Client: Which surface does this minibinder cover on its target, a polymerase nucleotidyl transferase domain-containing protein from Planctomycetota?

Target: MPTLRGMGVLRIGVFGSRARGAGRVDSDVDVLVEFEAHRDLLDLVAVKQHLESVLGLPVDVTTPSGLRDSDRPAILRDLRYAA

Starting binder: SPDDDVEYFAIRRDGRTYYLPFYPDGIVDIAIENVATGETVRMRIEVRDRAFLRRFLAKLRRRAREARRTGAPPDEDGVARPISRAEARRRLGL

Consultant: It covers a mostly hydrophobic helix running from target Leu41 to Gln49, the loop before it, and a neighbouring patch from Asp60 to Gly66. All structures and binding effects here are computed, not measured. Each candidate is compared with the reference, the best design so far.

Client: What comes of Ile30Asn+Asp49Leu? Strand residue Ile30 grazes target Val45, while loop residue Asp49 hydrogen-bonds to target Thr63 and Ser65 and rests against Gly66.

Consultant: The predicted loss is large, and no reliable bound arrangement emerges. Leucine cannot make those hydrogen bonds and asparagine is less hydrophobic than isoleucine, but the effects cannot be separated.

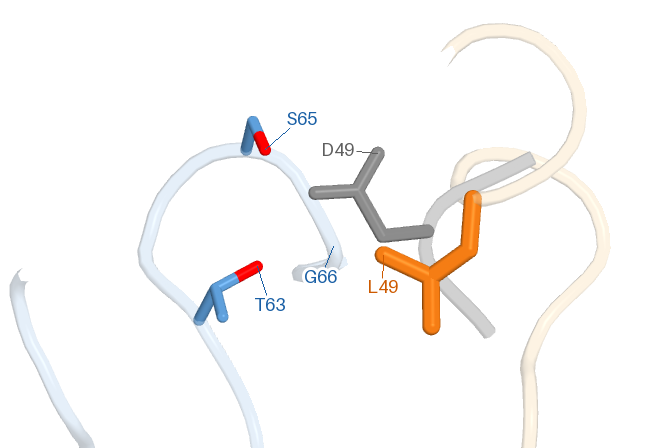
Asp49Leu beside target Thr63, Ser65 and Gly66, with the old side chain gray, the new one orange and target residues blue. Only one of the repeated predictions is pictured each time, with dashes for its possible hydrogen bonds; the text goes by what most predictions agree on, which may be fewer bonds.

Client: And Leu53Asp, where the binder's helix brushes target Leu41?

Consultant: It ranks worse. Aspartate still brushes Leu41, while binder Val28 loses touch with it. A charge is probably unwelcome beside this hydrophobic residue.

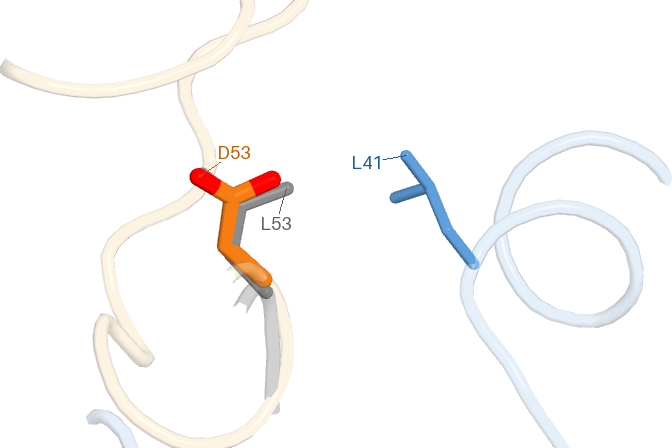
Leu53Asp beside target Leu41.

Client: What does Asp49Lys do, replacing the hydrogen-bond partner of target Thr63 and Ser65?

Consultant: It is predicted to be harmful. Lysine lies against Ser65 and Gly66 but makes neither hydrogen bond, suggesting that this site prefers a short acceptor.

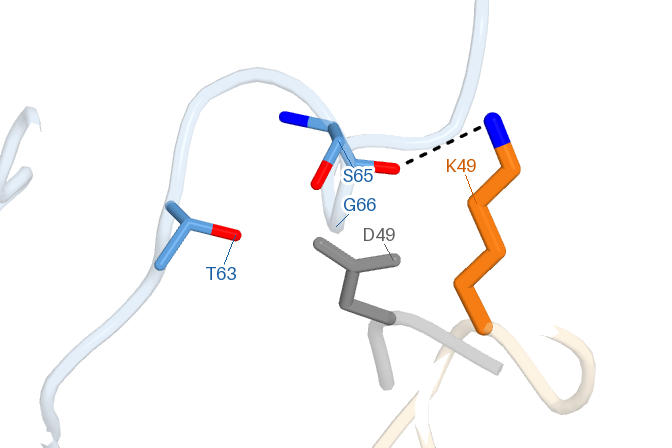
Asp49Lys with target Thr63, Ser65 and Gly66.

Client: Loop residue Val47 only just reaches target Leu41. How does Val47Ile fare?

Consultant: Predicted binding is essentially unchanged. Isoleucine nestles against target Leu41 and Leu44, but binder Val28 loses its Leu41 contact, perhaps offsetting that.

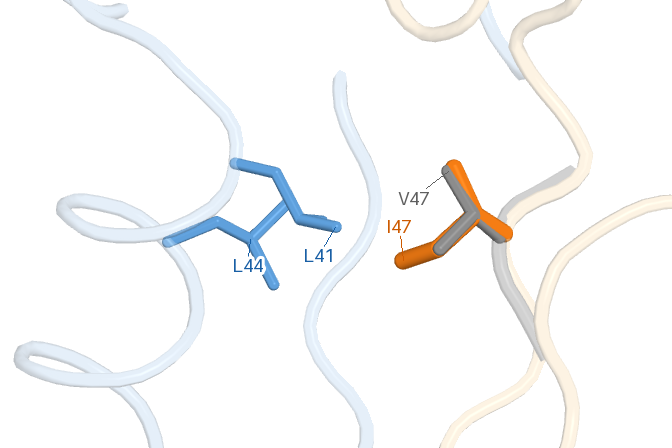
Val47Ile with target Leu41 and Leu44.

Client: What about Met43Leu, on a strand lying against target Val45, Lys48 and Gln49?

Consultant: It is predicted to be harmless. Leucine keeps Lys48 and Gln49 and gives up Val45, so methionine's extra reach seems dispensable.

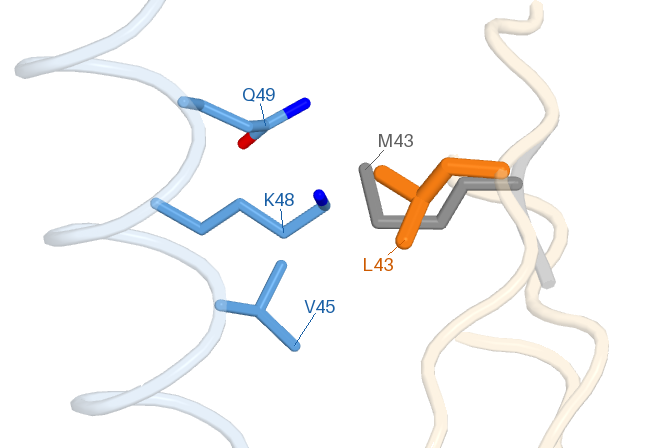
Met43Leu with target Val45, Lys48 and Gln49.

Client: Ile32Val trims a strand residue lightly touching target Val45 and Gln49. Does that matter?

Consultant: Predicted binding is reduced. The light contacts persist, but binder Arg48 loses its salt bridge to target Asp60, and binder Asp49 its hydrogen bond to Thr63. The smaller side chain may subtly shift how the binder sits.

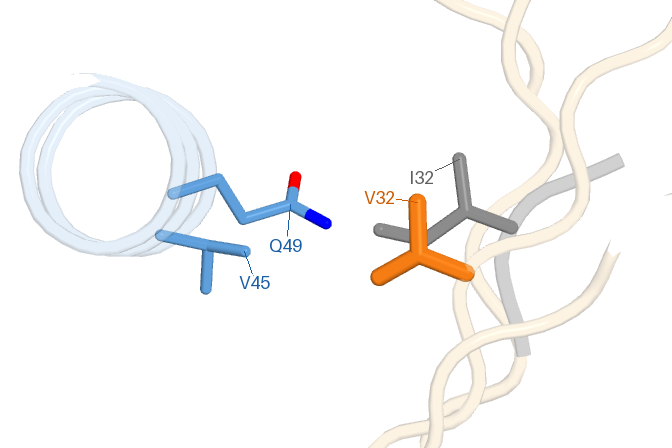
Ile32Val near target Val45 and Gln49.

Client: Helix residue Phe56 covers target Asp40, Leu41 and Leu42. What happens with Phe56Val?

Consultant: It ranks far worse, with no dependable placement on the target. Valine is much smaller and branches at its beta carbon, which helices tolerate poorly; either could contribute.

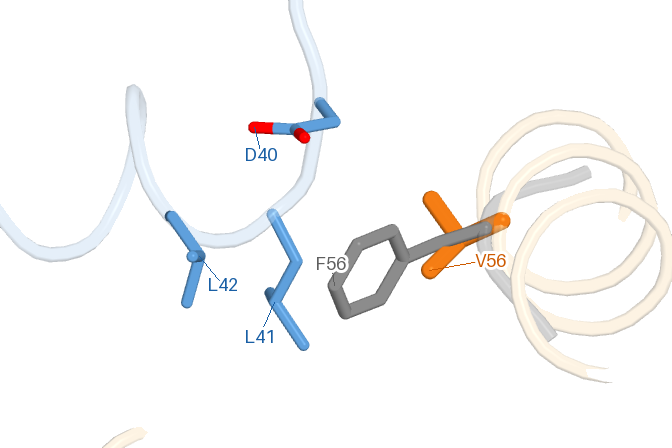
Phe56Val with target Asp40, Leu41 and Leu42.

Client: And Phe52Met, on the same helix, where the ring meets target Arg39, Asp40, Leu41 and Leu44?

Consultant: That is a predicted gain, and the candidate becomes the reference. Methionine gives up Arg39, keeps the others and reaches target Phe35, while binder Val47 replaces Val28 against Leu41. A flexible hydrophobic chain probably fits this spot better than a rigid ring.

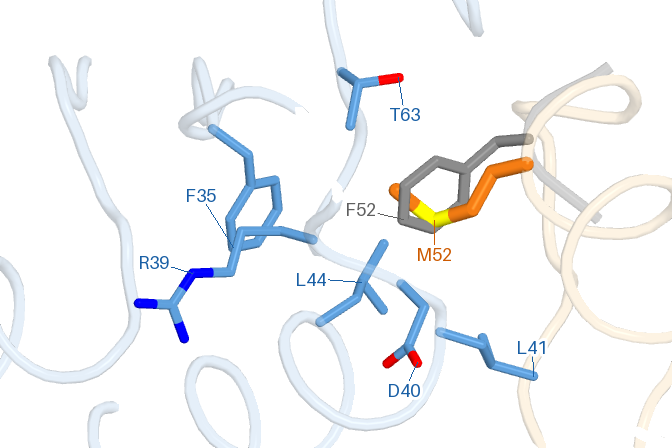
Phe52Met among target Phe35, Arg39, Asp40, Leu41, Leu44 and Thr63.

Client: With Met52 in place, how does Ile30Leu do at the light contact with target Val45?

Consultant: It ranks about level. Leucine sits more firmly against Val45, apparently without adding much.

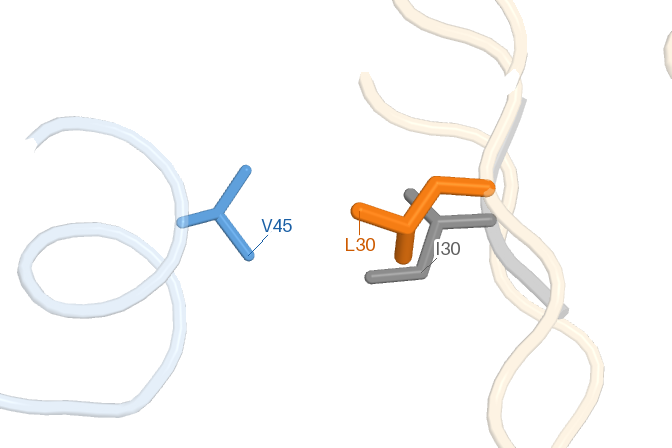
Ile30Leu beside target Val45.

Client: Loop residue Arg48 forms a salt bridge with target Asp60 and leans on Gly66. What of Arg48Leu?

Consultant: Predicted binding holds steady. Leucine retains only the Gly66 contact. The bridge may be worth little, as is common for charge pairs exposed to water.

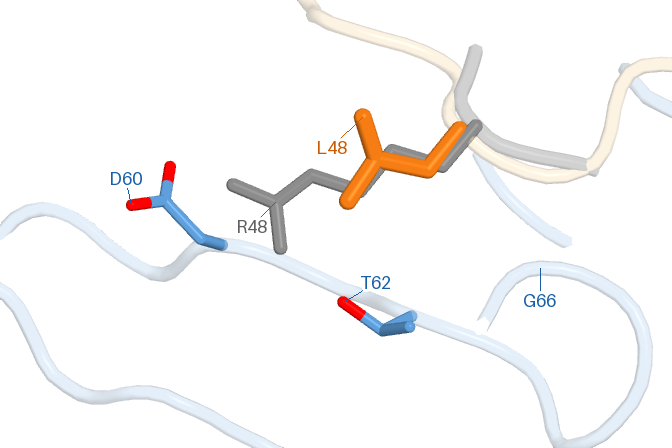
Arg48Leu with target Asp60, Thr62 and Gly66.

Client: And Arg48Asn, replacing that same partner of target Asp60 and Gly66?

Consultant: It is predicted to be harmless too. Asparagine merely skims Gly66, while binder Ile30 and Leu53 close in on target Val45 and Leu41. The position looks permissive, and the reference keeps arginine.

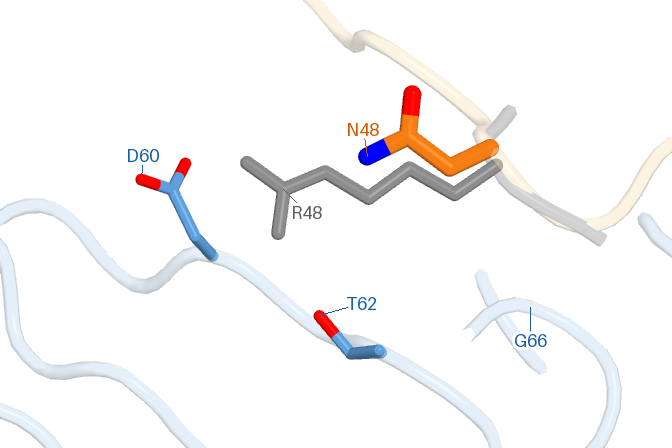
Arg48Asn with target Asp60, Thr62 and Gly66.

Client: How about Phe56Leu, replacing the ring over target Asp40, Leu41 and Leu42?

Consultant: There is no clear predicted change. Leucine keeps Asp40 and Leu41. Binder Met52 loses some packing, while binder Leu20 reaches Leu41 and Arg16 hydrogen-bonds to target Gln49, possibly compensating. An aromatic ring appears optional.

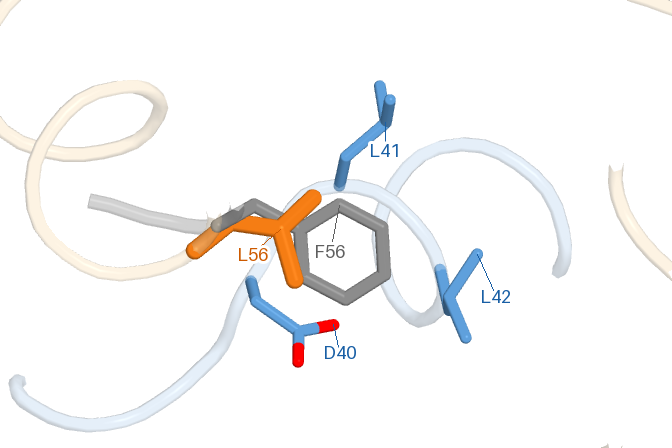
Phe56Leu with target Asp40, Leu41 and Leu42.

Client: The binder's strand residue Val41 grazes target Gln49. What does Val41Thr do?

Consultant: It ranks about the same. Threonine has a similar shape and the same faint contact, so its hydroxyl seems immaterial.

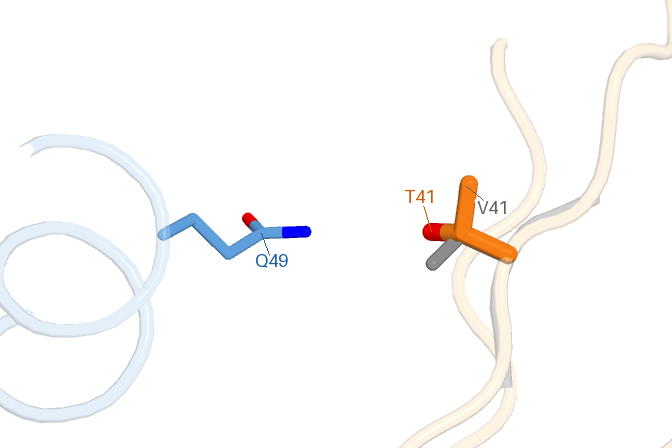
Val41Thr near target Gln49.

Client: What about Arg48Asn+Met52His? Arg48 meets target Asp60 and Gly66, and Met52 meets target Phe35, Asp40, Leu41 and Leu44.

Consultant: Predicted binding is greatly reduced. Asparagine skims target Gly66 and Arg68. Histidine keeps Asp40 and hydrogen-bonds to the Leu41 backbone but loses the hydrophobic packing, and binder Asp49 loses its bond to Thr63. Since Arg48Asn alone is neutral, the polar histidine is the likely cause.

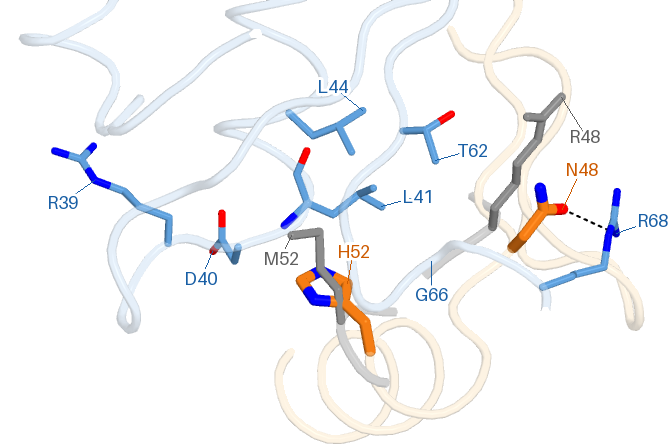
Arg48Asn+Met52His with target Arg39, Asp40, Leu41, Leu44, Thr62, Gly66 and Arg68.

Client: And Phe56Tyr, adding a hydroxyl to the ring over target Asp40, Leu41 and Leu42?

Consultant: Predicted binding is about unchanged. Tyrosine holds Asp40 and Leu41, and binder Ile11 picks up Leu42, though Met52 loses some contacts. The site seems to have room for this substitution.

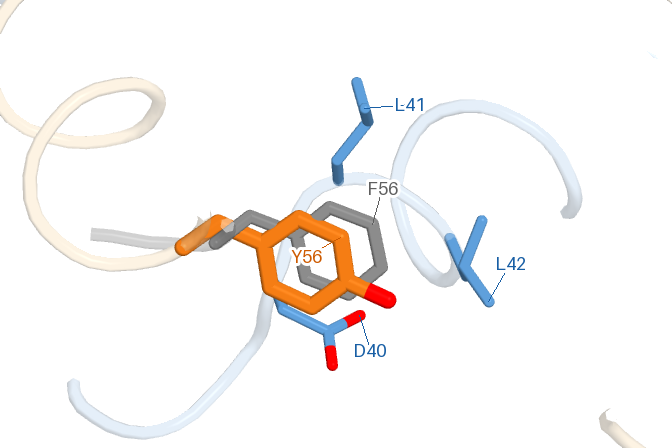
Phe56Tyr with target Asp40, Leu41 and Leu42.

Client: Neither strand residue Tyr8 nor loop residue Asp14 has a lasting target contact. What comes of Tyr8Arg+Asp14Arg?

Consultant: The pair is predicted to be helpful and is carried into the reference. Arg8 stays clear of the target, and Arg14 lies near target Arg39, a like charge. The contacts do not explain the gain, and neither edit can be credited alone.

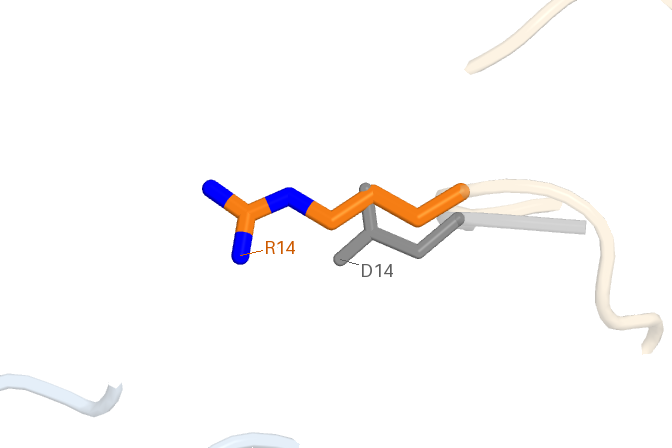
Asp14Arg, with no target residue close enough to be drawn.

Client: On this reference, what does Val41Thr do at the faint contact with target Gln49?

Consultant: Again it is predicted to be harmless. The contact stays faint, as suits a peripheral position.

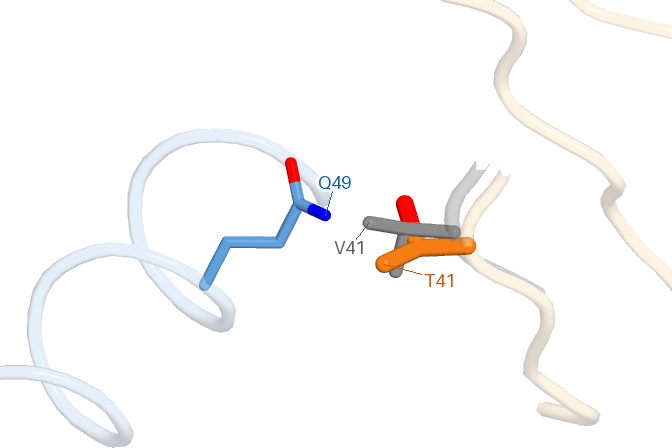
Val41Thr beside target Gln49.

Client: Strand residue Tyr18 rests on target Leu42. How does Tyr18Phe compare?

Consultant: It ranks level with the reference. Phenylalanine keeps the contact, suggesting that the ring does the work without the hydroxyl.

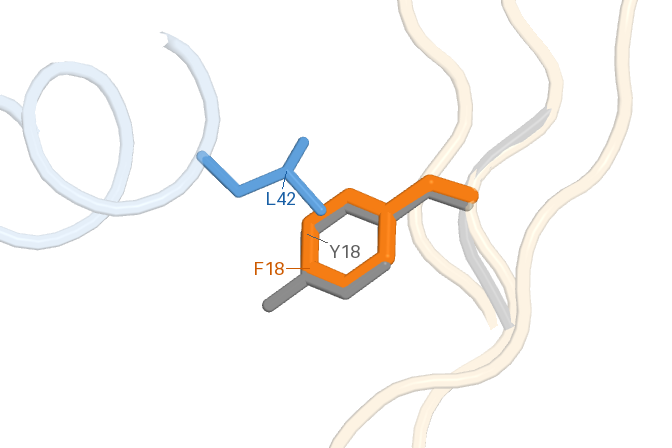
Tyr18Phe against target Leu42.

Client: And Phe56Ile, at the position covering target Asp40, Leu41 and Leu42?

Consultant: That brings a large predicted loss. Isoleucine touches Asp40 and Leu41 just as leucine does, so those contacts do not explain it. Valine and isoleucine are both beta-branched, unlike the tolerated residues, which points to a poor fit in the helix.

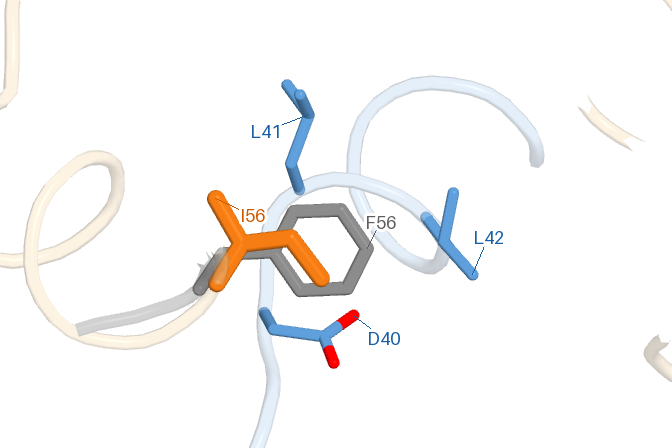
Phe56Ile with target Asp40, Leu41 and Leu42.

Client: Which design is best overall?

Consultant: The one carrying Tyr8Arg+Asp14Arg+Phe52Met. It ranks far better than the start, and its interface is predicted with confidence.

Final binder: SPDDDVERFAIRRRGRTYYLPFYPDGIVDIAIENVATGETVRMRIEVRDRAMLRRFLAKLRRRAREARRTGAPPDEDGVARPISRAEARRRLGL

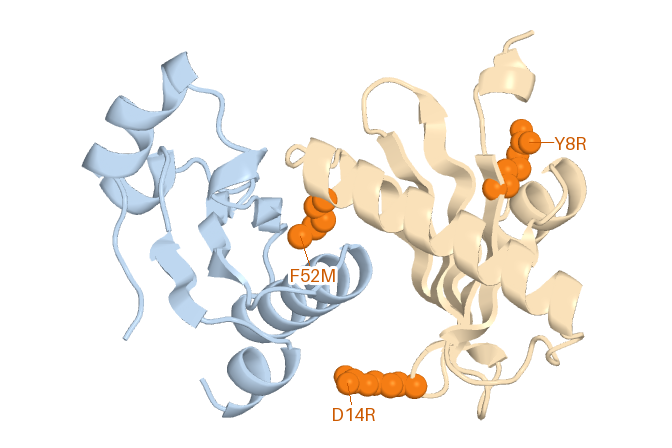
The final complex, with the target pale blue, the binder pale orange and side chains that differ from the start as orange spheres.

Client: So what does this target want from a binder?

Consultant: The predictions favor hydrophobic cover around target Leu41, Leu42 and Leu44. On the binder, that means flexible methionine at 52, reaching target Phe35, and phenylalanine, tyrosine or leucine at 56. They also favor keeping Leu53 and Ile32, a ring at 18, and methionine or leucine at 43.

Around that core, they favor Asp49 as a short hydrogen-bond acceptor for target Thr63. Binder Arg13 pairs with target Asp40 and Asp43, and Lys59 with Asp40, although no candidate tests either. The arginines at 8 and 14 are favored as a pair, while binder positions 41 and 48 appear forgiving.

They disfavor beta-branching at 56, aspartate at 53, lysine at 49 and, probably, histidine at 52. Extra contact alone, as at 30 or 47, brings no predicted gain.